# Antibody mutations against a Stenotrophomonas fimbrial-type adhesion domain

This site posed a problem of mixed chemistry: exposed valines and aromatic rings lay among arginines, acidic side chains and polar loops. A binder had to cover the nonpolar patches while compensating nearby polar groups for the water they lost. The target was a fimbrial-type adhesion domain-containing protein from Stenotrophomonas, and the binder an antibody Fv.

Target sequence: MTVTCLVPVRFAFMGIDNTGDSASVATRYGLGLSPDAEKIGGAVISFKDPSSDGSPVHYTRSEDGGQQWEPSGNEGSTWLGKVSINGFSTAPGVVTGPDPIASLQVDLEVRTYVQPTNALTIDDNVPIHGSATVDLIYL

Starting antibody: VH: QVQLQQSGAELVKPGASVKISCKASGVTLTGRFMNWVKQRPGKGLEWIGQIHRFHDEINYNGKFKGKATLTADKSSSTAYMQLSSLSSEDSAVYFCARLRFFDGDDGMDYWGQGTSVTVSS VL: DIQMTQTTSSLSASLGDRVTISCRASQDIFEFVNWYQQKPDGTVKLLIYYATSLHSGVPSRFSGSGSGTDYSLTISNLEQEDIATYFCQQFNENPLTFGGGTKLEIK

All structures and binding outcomes here were computed, not measured. Numbering runs sequentially along each chain. Each mutant was built on the template, meaning the best design so far.

Initially, the heavy chain covered target Ala26, Thr27, Trp79, Val83 and the loop around Glu63. The light chain met target Ser24, Val25, Arg28 and Tyr113 through Gln115.

## Mutant 1

For heavy-chain Phe102→Asp + light-chain Leu96→Trp, the direction of predicted binding was sharply downward. Neither position had much contact before or after. Elsewhere, however, packing disappeared at target Val25, Ala26 and Thr27. The bulky tryptophan may have displaced the antibody residues covering that loop, although the two mutations were not separated.

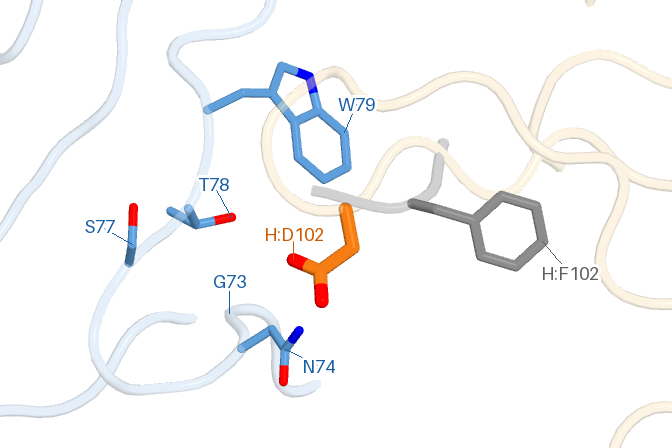
Heavy-chain Phe102→Asp near target Thr78 and Trp79, with the old side chain gray, the new one orange and target residues blue. These views use one predicted model apiece and draw its polar contacts as dashes; the text counts only contacts that most of the models share.

## Mutant 2

One would expect heavy-chain Thr28→Leu + light-chain Phe32→Tyr to bind far more weakly than the template. Heavy-chain position 28 stayed peripheral. The tyrosine kept the phenylalanine's contacts with target Arg28 and Tyr113 and added a hydrogen bond to the latter, but light-chain Phe91 and Asn94 both lost their packing against target Val25. Accommodating the hydroxyl may have shifted the light chain.

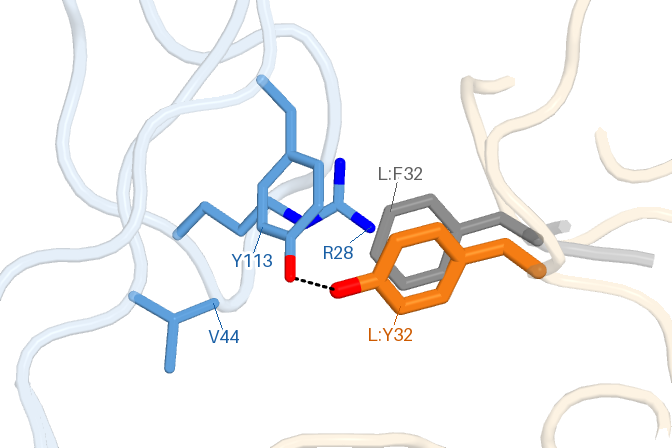
Light-chain Phe32→Tyr beside target Arg28, Val44 and Tyr113.

## Mutant 3

The predicted outcome of heavy-chain Gly31→Ser + light-chain Phe30→Ser + light-chain Asn92→Leu was a large loss of binding. No reliable structure of the complex emerged, leaving the new contacts unknown. Light-chain Phe30 had covered target Tyr113 and Val114, which a small polar serine would probably do poorly, while the backbone of light-chain Asn92 had bonded to target Ser24 and Arg28.

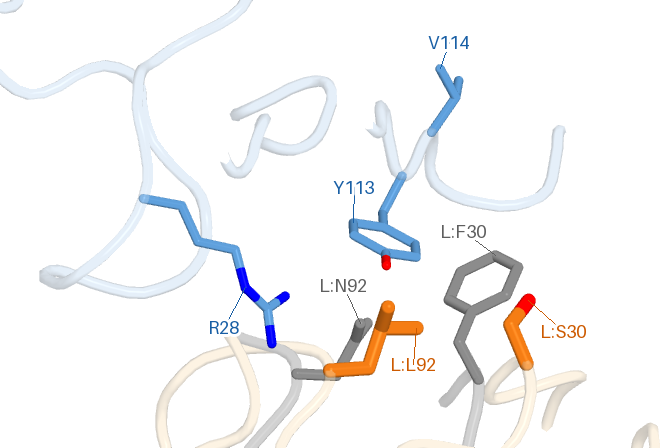
Light-chain Asn92→Leu + Phe30→Ser with target Arg28, Tyr113 and Val114.

## Mutant 4

The complex with light-chain Phe32→Trp + Asn92→Glu was modelled as less tightly bound than the template's. The tryptophan still lay against target Arg28 and Tyr113, and the glutamate kept the backbone hydrogen bonds while adding a salt bridge to target Arg28. These contacts did not explain the decline.

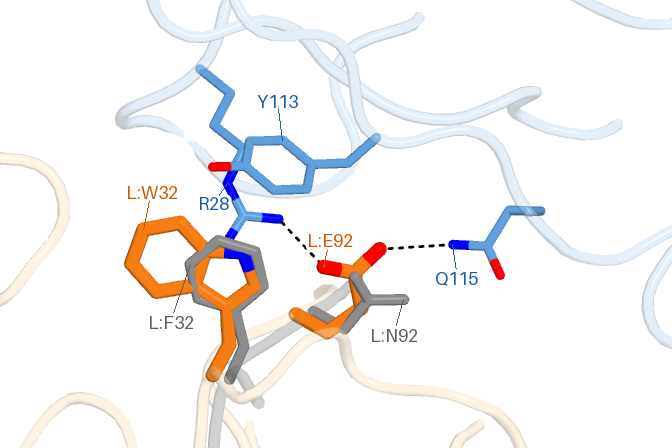
Light-chain Asn92→Glu + Phe32→Trp with target Arg28, Tyr113 and Gln115.

## Mutant 5

With heavy-chain Phe101→Leu + light-chain Asn92→Pro, predicted binding fell far short of the template's. The antibody could not be placed with confidence. Leucine removed a ring that had rested against target Thr27 and Trp79, and proline constrained a backbone that had bonded to target Ser24 and Arg28. Either could have been responsible.

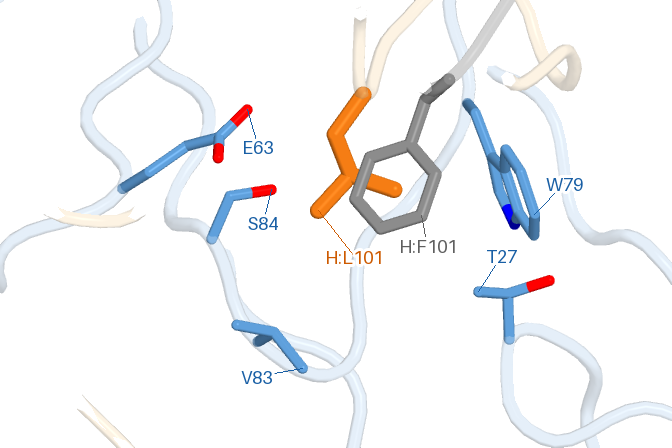
Heavy-chain Phe101→Leu near target Thr27, Trp79 and Val83.

## Mutant 6

The heavy-chain Glu57→Val + light-chain Asn92→Asp mutant behaved in the predictions as roughly equivalent to the template, which was retained. Heavy-chain position 57 gave up only glancing contacts. The aspartate preserved the backbone bonds and formed a salt bridge with target Arg28, perhaps gaining little more than it cost to strip water from the charges.

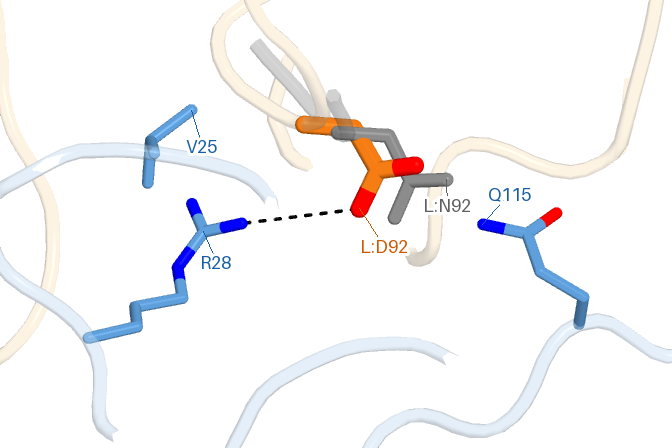
Light-chain Asn92→Asp beside target Val25, Arg28 and Gln115.

## Mutant 7

For heavy-chain Gly104→Trp + light-chain Phe91→Trp, computed binding moved steeply downward. The heavy-chain tryptophan packed against target Val44, which glycine had only brushed, but the light-chain tryptophan lost the phenylalanine's contact with target Val25. Packing at target Ala26 and Thr27 and a hydrogen bond to target Ser24 also went. As in mutant 1, added bulk seemed to disturb the fit around this loop.

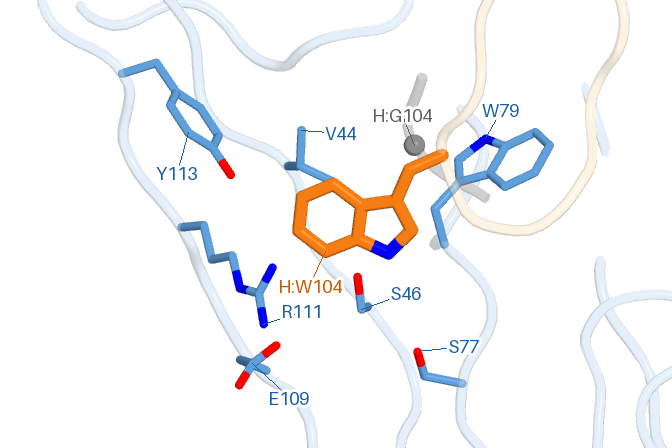
Heavy-chain Gly104→Trp among target Val44, Trp79, Arg111 and Tyr113.

## Mutant 8

One would expect heavy-chain Phe102→Asp + heavy-chain Gly104→Glu + light-chain Glu93→Tyr to bind more tightly than the template. The aspartate hydrogen-bonded to target Ser84, whereas phenylalanine had lacked a stable partner, and the new glutamate only grazed the surface. The tyrosine kept contact with target Ser24, traded a hydrogen bond to target Gln115 for packing, and both packed against target Lys39 and bonded to its backbone.

Heavy-chain Asp106 also gained a salt bridge to target Arg28, while heavy-chain Phe101 left target Trp79. All three mutations entered the template. Heavy-chain Phe102→Asp had also appeared in mutant 1, so the accompanying mutations evidently mattered.

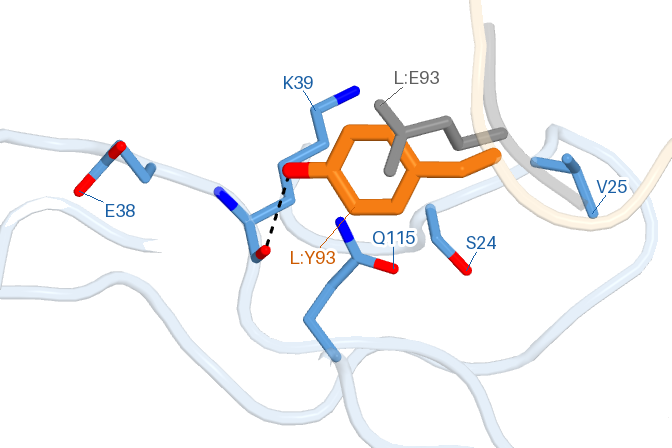
Light-chain Glu93→Tyr near target Ser24, Lys39 and Gln115.

## Mutant 9

The predicted outcome of heavy-chain Leu29→Pro + heavy-chain Glu57→Gln + light-chain Phe32→Leu was essentially no change in binding. Glutamine removed a negative charge close to target Asp21. Proline gave up packing against target Glu63, and the light-chain leucine held target Tyr113 but not Arg28. Gains and losses here and elsewhere may have cancelled, and the template stood.

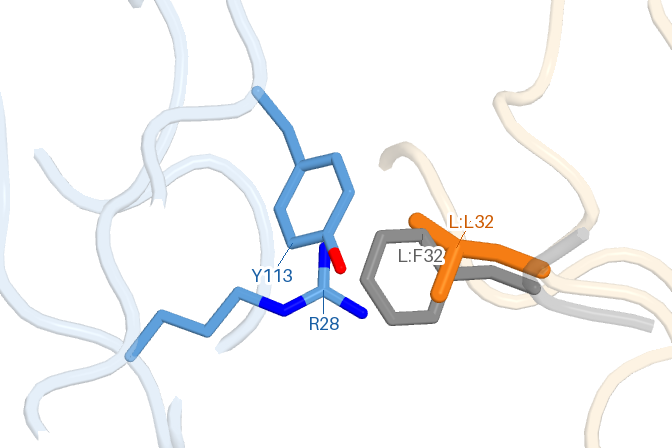
Light-chain Phe32→Leu beside target Arg28 and Tyr113.

## Mutant 10

The complex with heavy-chain His55→Tyr + light-chain Asn94→Glu was predicted to be tighter than the template's. Histidine had packed only against target Val83, whereas the larger tyrosine also covered target Glu63 and Ser84. The glutamate preserved the contacts with target Ser24 and Val25 and added a hydrogen bond to the backbone of target Ala26, plausibly through its longer reach. Heavy-chain Asp106 lost its salt bridge to target Arg28. Both mutations were carried forward.

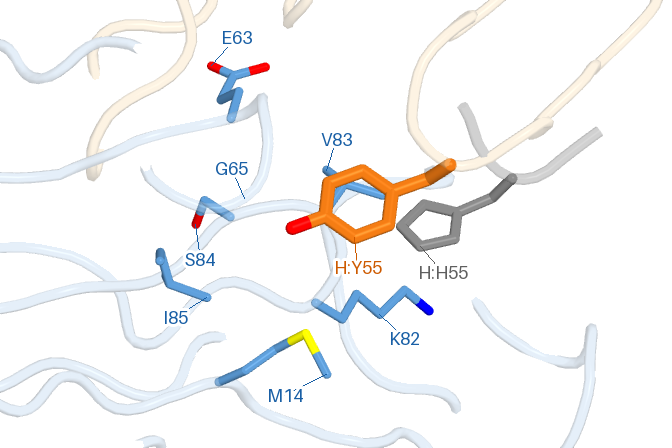
Heavy-chain His55→Tyr among target Met14, Glu63, Val83 and Ser84.

## Mutant 11

With heavy-chain Thr28→Asn + light-chain Asn92→Asp, modelled binding roughly paralleled the template's. The aspartate converted a hydrogen bond with target Arg28 into a salt bridge. Meanwhile, heavy-chain position 28 lost its backbone bond to target Gln68, and heavy-chain Asp103 lost contacts with target Trp79. The salt bridge again came without a net benefit, and neither mutation was kept.

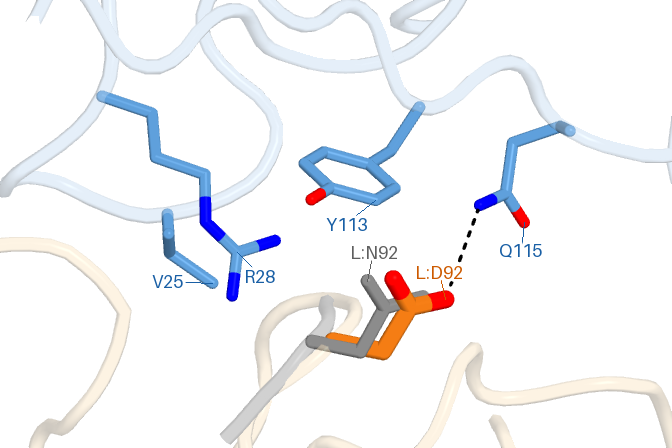
Light-chain Asn92→Asp with target Arg28, Tyr113 and Gln115.

## Mutant 12

The heavy-chain Gly31→Ala + light-chain Tyr93→Leu mutant behaved in the predictions as an improved binder and became the template. Alanine only skimmed target Glu63 and Asp64, while leucine kept target Ser24 but released Lys39 and Gln115, so direct contacts did not explain the gain. The loops may have settled more favorably: although several hydrogen bonds went, heavy-chain Leu29 and Thr30 engaged target Gln68, and heavy-chain Tyr55 reached target Met14.

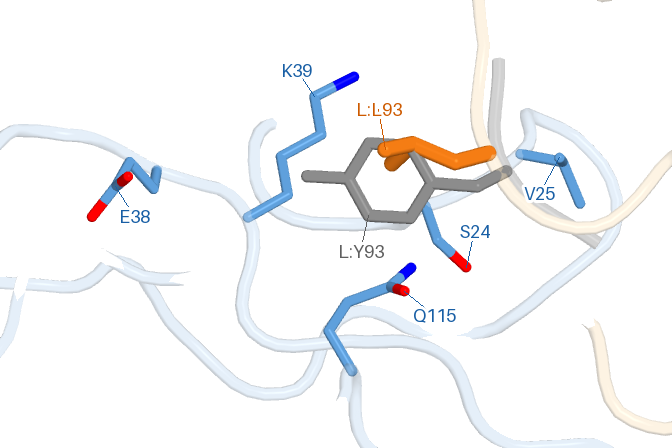
Light-chain Tyr93→Leu near target Ser24, Lys39 and Gln115.

## Mutant 13

For heavy-chain Arg32→Asn + Phe101→His, predicted binding moved in neither direction appreciably. The arginine had paired with target Glu70 but sat near positively charged target Arg61. Asparagine exchanged both attraction and repulsion for a hydrogen bond to target Glu63. Histidine, another flat ring, reproduced the phenylalanine's contacts with target Thr27, Trp79 and Arg61. The template was unchanged.

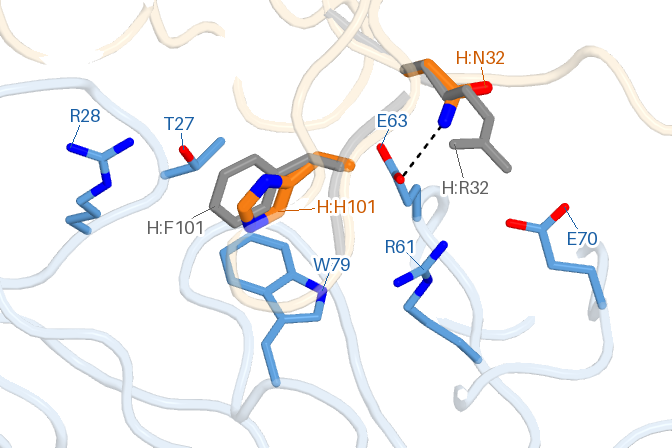
Heavy-chain Phe101→His + Arg32→Asn with target Thr27, Arg61, Glu63, Glu70 and Trp79.

## Mutant 14

One would expect heavy-chain Phe54→Leu + light-chain Phe32→Arg + light-chain Leu93→Asp to bind much more weakly than the template. The antibody adopted a different pose, and heavy-chain position 54 no longer covered target Asp64 and Gly65. The new arginine contacted target Trp79 and Tyr113 but approached target Arg111, a likely repulsion. The aspartate exchanged packing at target Ser24 for a salt bridge to target Arg28. No single mutation could be blamed.

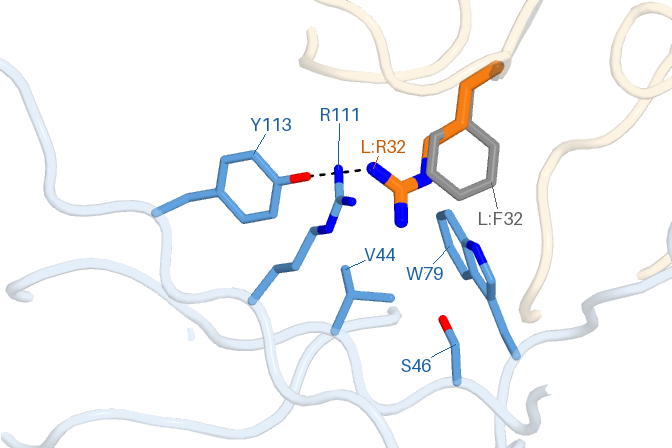
Light-chain Phe32→Arg near target Trp79, Arg111 and Tyr113, with the old binder laid onto the new pose.

## The resulting antibody

Mutant 12 was the best overall, with predicted binding far better than the starting antibody's and a confidently modelled interface. It carried heavy-chain Gly31→Ala + His55→Tyr + Phe102→Asp + Gly104→Glu and light-chain Glu93→Leu + Asn94→Glu.

Final sequence: VH: QVQLQQSGAELVKPGASVKISCKASGVTLTARFMNWVKQRPGKGLEWIGQIHRFYDEINYNGKFKGKATLTADKSSSTAYMQLSSLSSEDSAVYFCARLRFDDEDDGMDYWGQGTSVTVSS VL: DIQMTQTTSSLSASLGDRVTISCRASQDIFEFVNWYQQKPDGTVKLLIYYATSLHSGVPSRFSGSGSGTDYSLTISNLEQEDIATYFCQQFNLEPLTFGGGTKLEIK

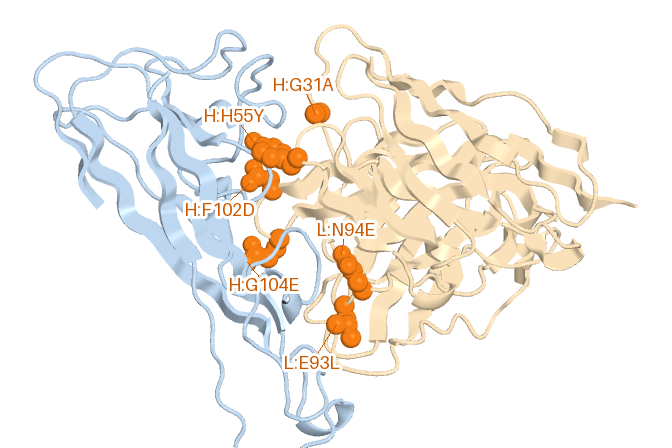
The whole final complex, with the target pale blue, the antibody pale orange and side chains differing from the start as orange spheres.

## What the predictions favored

Because mutations always came in groups, preferences at single positions remain inferences. In the heavy chain, the predictions favored an acidic third binding loop. In the final complex, heavy-chain Asp102 bonded to target Thr78 and nearby backbone, while heavy-chain Asp103 and Glu104 paired with target Arg111.

Rings supplied much of the packing: heavy-chain Phe33, His52 and Tyr55 around target Val83, heavy-chain Phe54 over target Asp64 and Gly65, and phenylalanine or histidine at heavy-chain 101 against target Thr27 and Trp79. Light-chain Phe30 and Phe32 covered target Tyr113. Leucine appeared tolerable at light-chain 32, whereas tyrosine, tryptophan and arginine occurred only in mutants predicted to bind more weakly.

Light-chain positions 91 to 94 held the target loop from Ser24 to Arg28 and nearby Gln115. The predictions favored phenylalanine at 91, asparagine or aspartate at 92, leucine at 93 and glutamate at 94. They argued against bulkier replacements that cost packing on this loop, and against counting on an added salt bridge to target Arg28 to improve binding by itself.